Biochemist: The target is the bicarbonate transport ATP-binding protein CmpC: MTQTISQTNIPTAQAPSRAASAVSRDTPAIEFDNVSCRFISPDGKATIALRNFSMSVARGEFVAIVGPTGCGKSTTLSMITGLLRPTAGSVRVMGQPVNGIDPRIGFVFQNDAVFPWRSVRENVAAGPLFRGQSKDAAYALADQWIKRVGLDKFGSHYPHQLSGGMRKRVALAQTFINGPEILLMDEPFSALDMQTRTLMQDELLQLWSSTSGSVVFVTHDLEEAIALADRVFVLTARPATLKNVYTIDLPRPRVMSEIRYEQRFIDISREIWADLREEVKIG

The starting minibinder is: DDDDEEEEADIALELFYLALLAFNLMEKIDEDEDDDDEEEKAERERDERLLERAIEFIKELIPKLDEEHFEKIYNFLIEIFAKMDKEKQ

Predicted starting complex, target first:
């Protein structure tokens, strides 16, 4: 009984809900239904970011989105948040039309979106505090998460005293503490050196494996996408549309330092790279 | 009652995430000024629209909070913007 308490009974990690849980678990976590999106600049010029894009993400699934630089990968994330409305088609989160930020969604950004004037502990505790937990309860939970991401003893430090990898661990703790059902990640490790990226990729998979959450992971790094995801969505050059979807049949758990040398990984990489290379030549 | 507290907690968490998104967008926009590339100009304009939309959502959610949460969130947002202004000096 004690093991399930630490894993399944985290008082502030349980995802909030907009509505009663009458919706079936078979409902996709995220669904794009024939979505198009265009922007009109101040000078009247129209730019089409997405055209007739469809995608679904199952509950508990880790998907990655790849495509050439500037193809609009981040546009898909902006529509899931509700900050960007489609010009045509529809986007649903947990079976409901997107209407503002869903509290069940957590974010990890390319930039270190931690508040630099607040300590590590204050950053990680912010969500629980805003949700109405007492300071003592929120800080106790934050201390557990700080230890969970390998930053024990750094709770009183400020972001400028941390390495890039350490700041990213703060961002993960700050997000996971709220118990998100869906994680949106926009090139979260791109600014890190190769060795640190590998460690962070392992940490992400370990954190995710302890949840039932779904992930949408945007990256320009094909090998990162294949190593992390259950499925990889390849986008065309802009205007972006879905070129192909690949199921990654590599068994879990995956070890980032070893998986890249597996023959099956190499074969999948070659196959997907052929699709992606065509889109880079167009750009 | 319990239902009201859960709704307030959801709204407060939405505001927390909106504050993070707005902060990220503000930093991103500040880094990309003066670029002549059409593709990078289009991305900056998109980020500016997303920031405006985030601010609109913040404004829509604040009236839904009780006075206690309103004061906490309002002071938090003021602190964010004041800190960003000091960095630009």

Structural biologist: All the structures and binding outcomes here are computed, not measured.

Biochemist: The first trial is I80→V, in the binder's third helix. Does it gain or lose affinity?

Structural biologist: It is predicted to gain, and becomes the current lead. Valine keeps isoleucine's contacts with target F115 and W117, while binder L20 picks up target A113 and binder Y17 loses target I101. Being one carbon smaller may let the helix settle better against those aromatic rings.

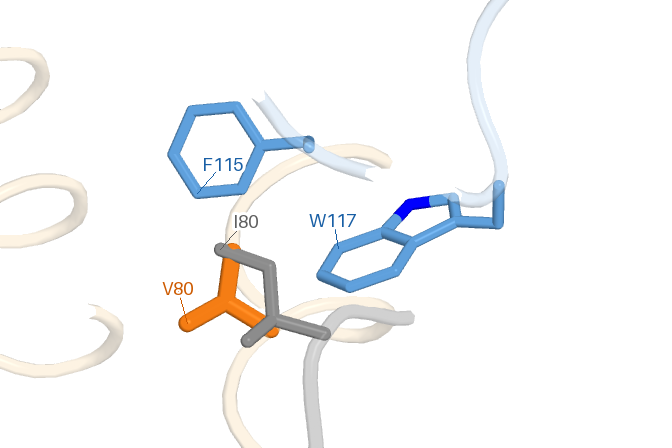
I80→V beside target F115 and W117, with the old side chain gray, the new one orange and target residues blue. Throughout, dashed lines are the polar contacts of just the one model drawn; only those that persist from model to model count as bonds in the text.

Biochemist: True or false: with A12→V in helix 1, the binder no longer binds as well as the current lead.

Structural biologist: True, predicted binding is far weaker. Both residues rest against target F130, but binder L13, F16 and Y17 now lose target N178, Q174 and I105, respectively. I infer that the branched valine crowds this spot and displaces the helix.

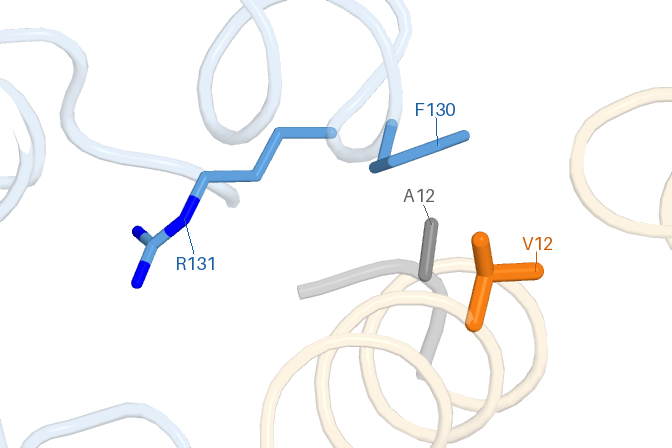
A12→V with target F130 and R131.

Biochemist: Could E38→Q in helix 2, together with K72→G in helix 3, boost binding?

Structural biologist: No, predicted binding stays about level, and neither is kept. Position 38 has no lasting target contact either way. K72 hydrogen-bonds to the backbone of target G132 and Q133, whereas glycine only grazes target F130, so those bonds appear dispensable.

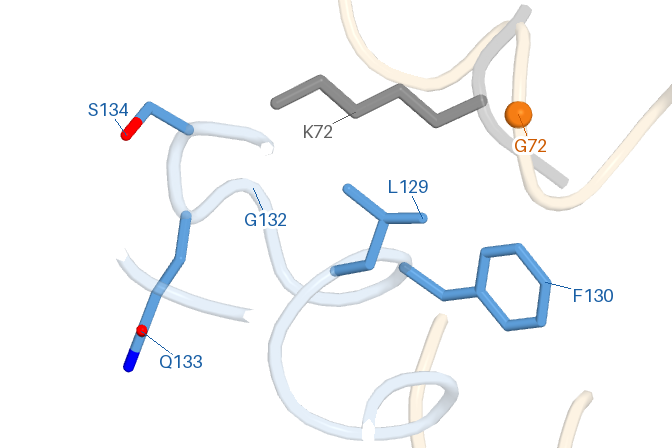
K72→G near target F130, G132 and Q133.

Biochemist: Following N24→I in helix 1, how does the binder compare with the current lead?

Structural biologist: It is expected to bind comparably, so N24 stays. Isoleucine retains the contact with target F109 and adds N111 and A113. Those two lie in a partly polar loop, which may offer little reward for extra hydrophobic surface.

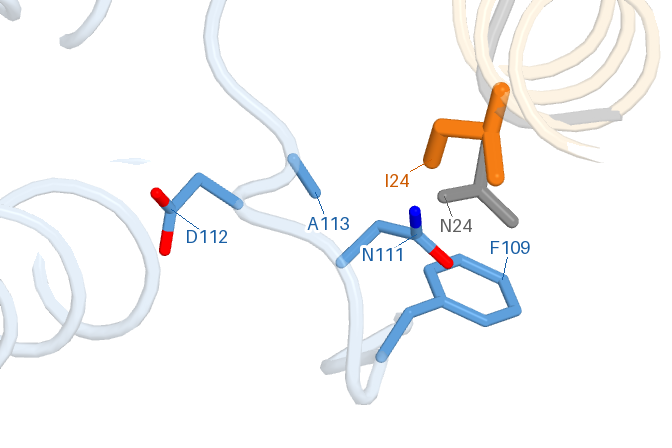
N24→I with target F109, N111 and A113.

Biochemist: Does L21→G, also in helix 1, make the binder less effective?

Structural biologist: Yes, it is modelled to bind less well. Leucine lies against target F107 and F109; glycine hardly reaches F109, and binder Y17 loses target I105 and F107 too. Glycine probably leaves a hydrophobic gap and may loosen the helix.

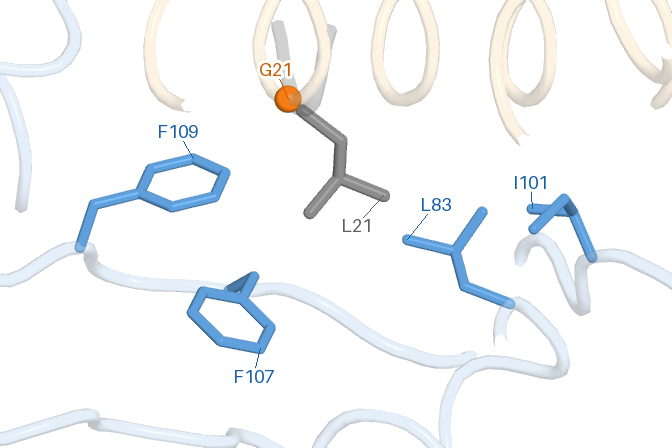
L21→G facing target F107 and F109.

Biochemist: How would binding shift with E27→R in helix 1 and V80→A in helix 3?

Structural biologist: It is predicted to weaken sharply. Glutamate only brushes target D112, while arginine hydrogen-bonds to its backbone. Alanine keeps target W117 but loses F115. Position 80 may now be too small, though the pairing prevents blaming either substitution alone.

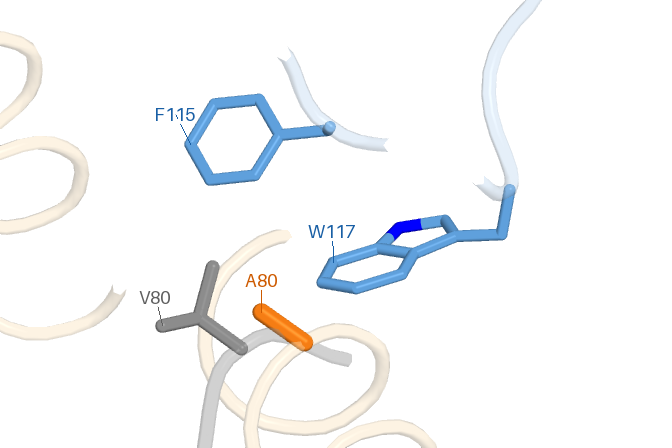
V80→A beside target F115 and W117.

Biochemist: Tell me whether F23→V in helix 1, with R53→L in helix 2, gains or loses affinity.

Structural biologist: It loses a great deal in the prediction. F23 nestles against target F115, P116 and W117, a patch that valine scarcely reaches. Position 53 contacts target L83 before and after. Losing the ring is a plausible cause, but it isn't tested separately.

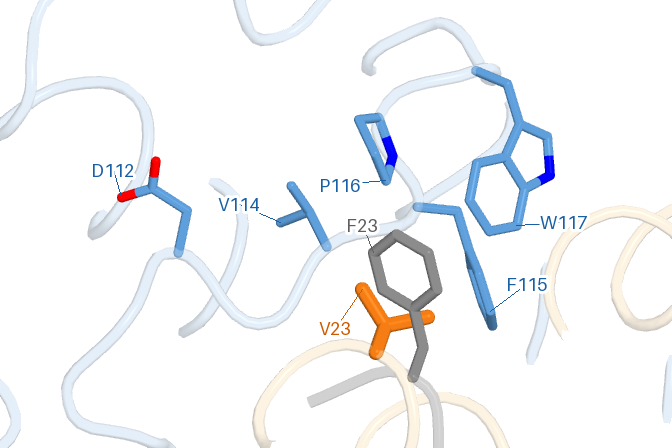
F23→V with target F115, P116 and W117.

Biochemist: True or false: with R46→W and R53→F in helix 2, binding falls below the current lead's.

Structural biologist: True, computed binding is much weaker. Tryptophan keeps target F39, adds L84 and removes a positive charge near target R238, all of which looks favorable. However, F53 only skims target L83, which arginine packed against, and binder L21 loses target F107. Two bulky rings may seat the helix poorly.

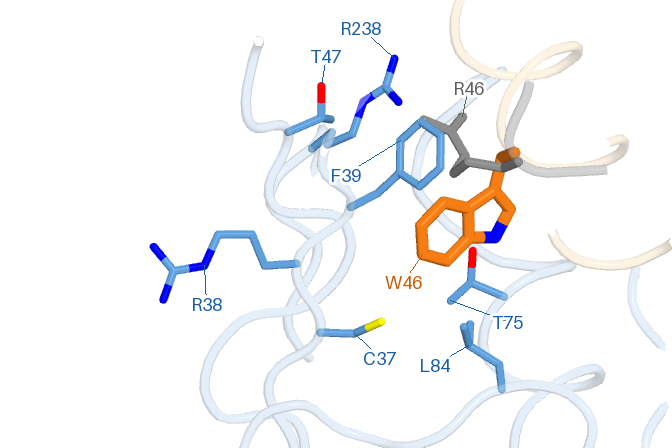
R46→W among target F39, L84 and R238.

Biochemist: Could A9→I, early in helix 1, strengthen binding?

Structural biologist: No, it is expected to reduce binding greatly. Either residue touches target R131, but binder F16 loses target F115, and binder K72 loses its hydrogen bond to target G132. As at position 12, a side chain that branches close to the backbone may fit badly.

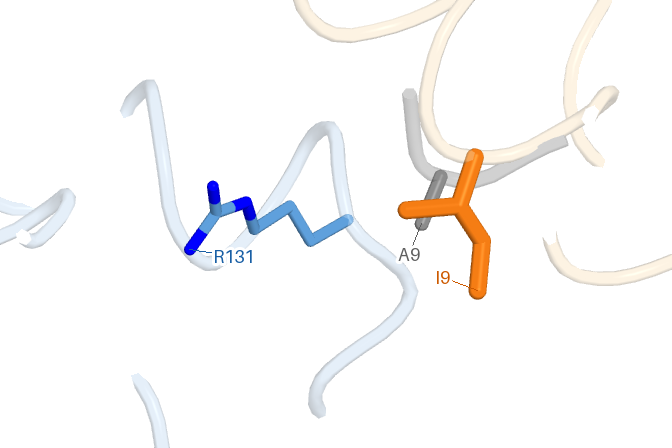
A9→I next to target R131.

Biochemist: After D10→Y and E27→K, both in helix 1, how does binding compare?

Structural biologist: It is predicted to be worse. Tyrosine keeps aspartate's contact with target P103, adds target P16 and R18, and hydrogen-bonds to the latter. Lysine makes only glancing contact with target N111 and D112, and binder Y17 loses target I105. The contacts don't clearly explain the decline.

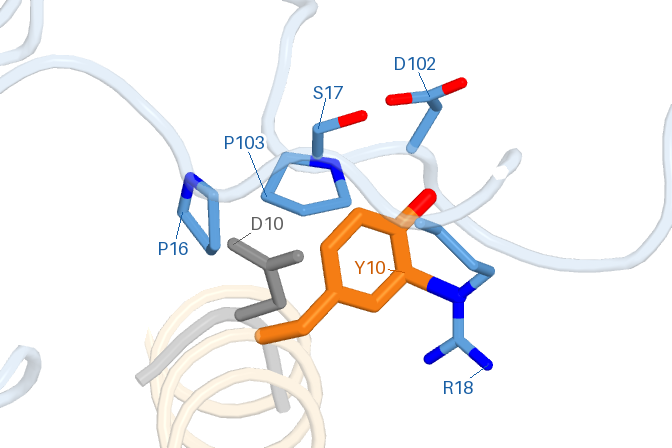
D10→Y with target P16, R18 and P103.

Biochemist: Does E45→A in helix 2 leave the binder less effective?

Structural biologist: No, it is modelled as about equally effective, and isn't adopted. Alanine meets target P42 just as glutamate does, suggesting that the charge contributes little.

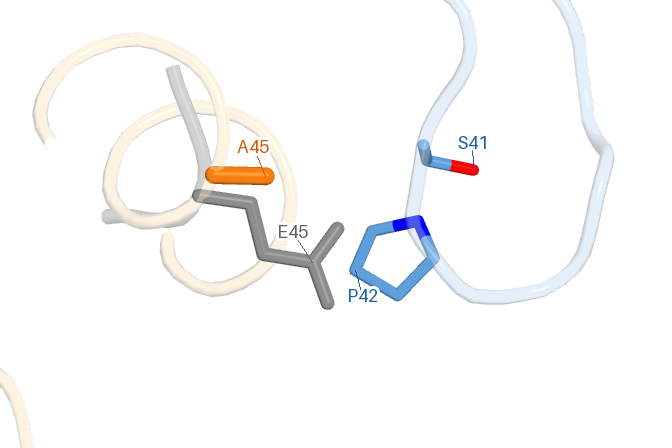
E45→A beside target S41 and P42.

Biochemist: What would happen to binding with E27→L in helix 1 and F57→Q in helix 2?

Structural biologist: It is predicted to strengthen, and this pair joins V80 in the current lead. Leucine rests on target N111 and removes a negative charge near target D112. Glutamine trades phenylalanine's packing against target L83 and G100 for hydrogen bonds to the backbone of target G82 and I101, and exposed loop backbone suits an amide. Binder L20 and L21 also gain target Q174 and L83, respectively. Either substitution, or both, could be responsible.

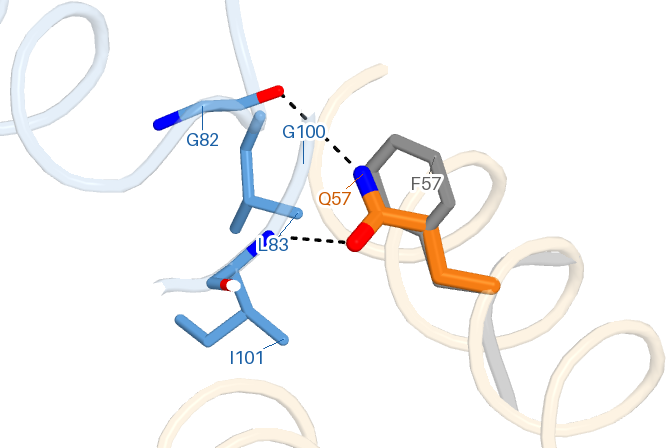
F57→Q with target G82, L83, G100 and I101.

Biochemist: Tell me whether A9→E with A12→G, in helix 1, gains or loses affinity.

Structural biologist: Neither; computed affinity is about unchanged, so both alanines remain. E9 lies against target R131 without a salt bridge. G12 largely gives up target F130, which binder L15 and H69 now contact. Neither new residue branches next to the backbone, which may explain why they are tolerated where isoleucine and valine are not.

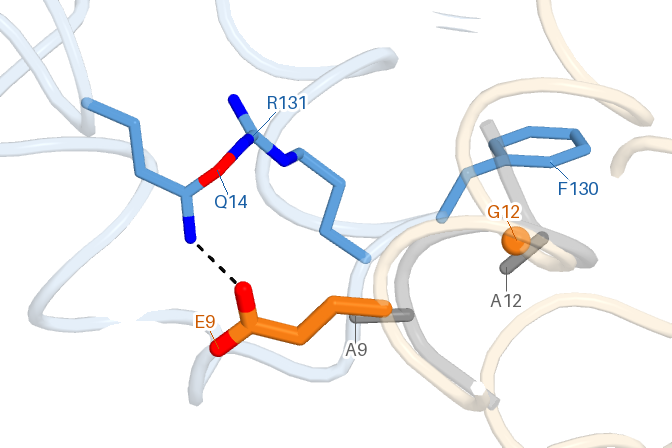
A9→E and A12→G near target F130 and R131.

Biochemist: True or false: F76→E in helix 3 leaves binding weaker than the current lead's.

Structural biologist: True, and the predicted loss is large. Phenylalanine packs against target F115, R118 and F130. Glutamate keeps F115 and forms a salt bridge with R118, but loses F130. The ion pair apparently cannot repay removing a ring and placing a charge in aromatic surroundings.

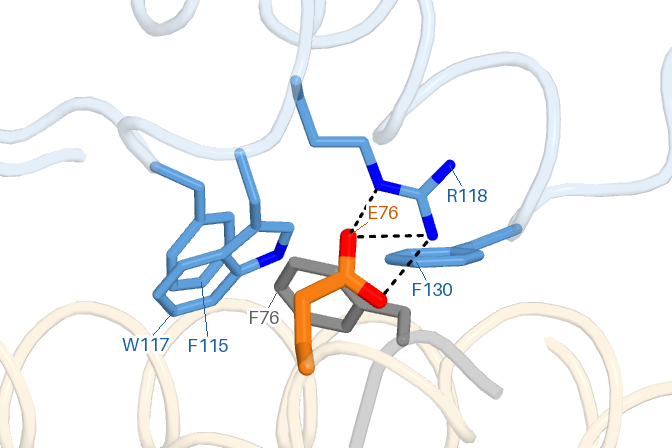
F76→E among target F115, R118 and F130.

Biochemist: Could A42→E in helix 2 improve binding?

Structural biologist: No, it is expected to stay level, and A42 is retained. Alanine has no persistent target contact, while glutamate forms a salt bridge with target R238. If that bridge is exposed, competing water could cancel its benefit.

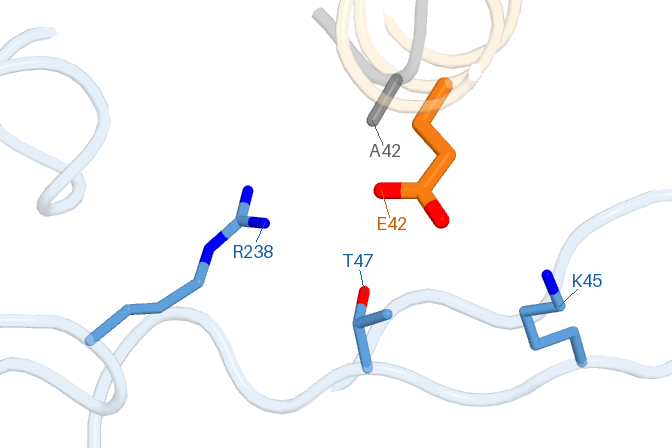
A42→E with target R238.

Biochemist: With E14→Q and L20→V in helix 1, how does the binder compare?

Structural biologist: It binds comparably in the prediction, and the current lead stands. Glutamine keeps target I101 and P103 and adds a hydrogen bond to the I101 backbone. Valine holds target F115 but no longer reaches Q174. Both changes may be minor, or they may offset each other.

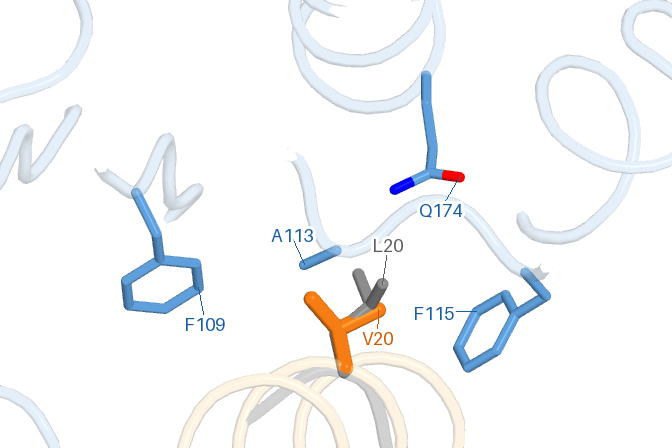
L20→V near target F115 and Q174.

Biochemist: Does R53→N in helix 2 make the binder less effective?

Structural biologist: No, predicted binding is much the same, so it isn't carried forward. In the current lead, arginine only grazes target L83 and R85. Asparagine packs on L83, while binder A54 loses that contact. Arginine itself seems unnecessary, so the earlier losses involving position 53 may reflect the hydrophobic replacements or their partner substitutions.

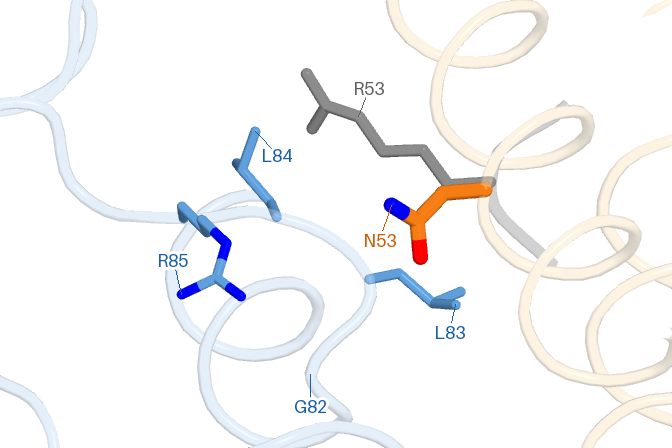
R53→N beside target L83 and R85.

Biochemist: Which design is best overall?

Structural biologist: The one carrying E27→L, F57→Q and I80→V. It has a confidently modelled interface and is predicted to bind far better than the start. Its sequence is: DDDDEEEEADIALELFYLALLAFNLMLKIDEDEDDDDEEEKAERERDERLLERAIEQIKELIPKLDEEHFEKIYNFLIEVFAKMDKEKQ

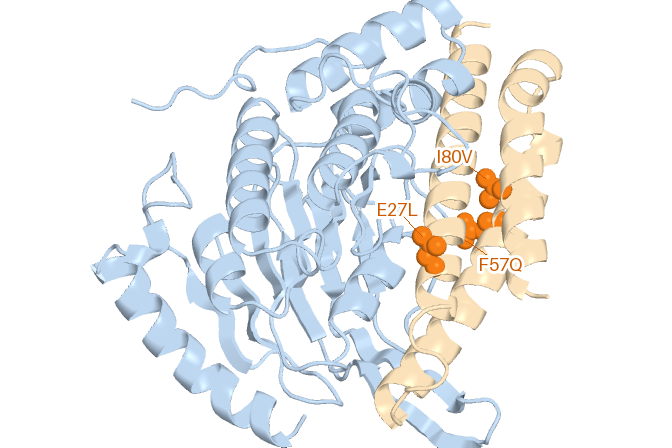
The final complex, with the target pale blue, the binder pale orange and the changed side chains as orange spheres.

Biochemist: So what does this target want from a binder?

Structural biologist: The predictions favor well-fitted hydrophobic side chains against its aromatic residues. Binder L21 covers target F107 and F109, and binder F76 spans target F115 and F130. Binder F23 and V80 meet target F115 and W117; a ring seems preferable at 23, and valine does better than isoleucine at 80. Binder L13, F16, Y17 and L50 also sit in the modelled interface, though none is varied.

Beside the target's loops, the predictions favor leucine at binder position 27 together with glutamine at 57, which hydrogen-bonds to exposed backbone. Positions 24, 42, 45 and 53 each accept a substitution with little computed effect.

They argue against valine at 12, isoleucine at 9, glycine at 21, glutamate at 76 and paired aromatics at 46 and 53. An added salt bridge or extra contact does not by itself improve predicted binding, and preserving the fit of the hydrophobic patch appears to matter more.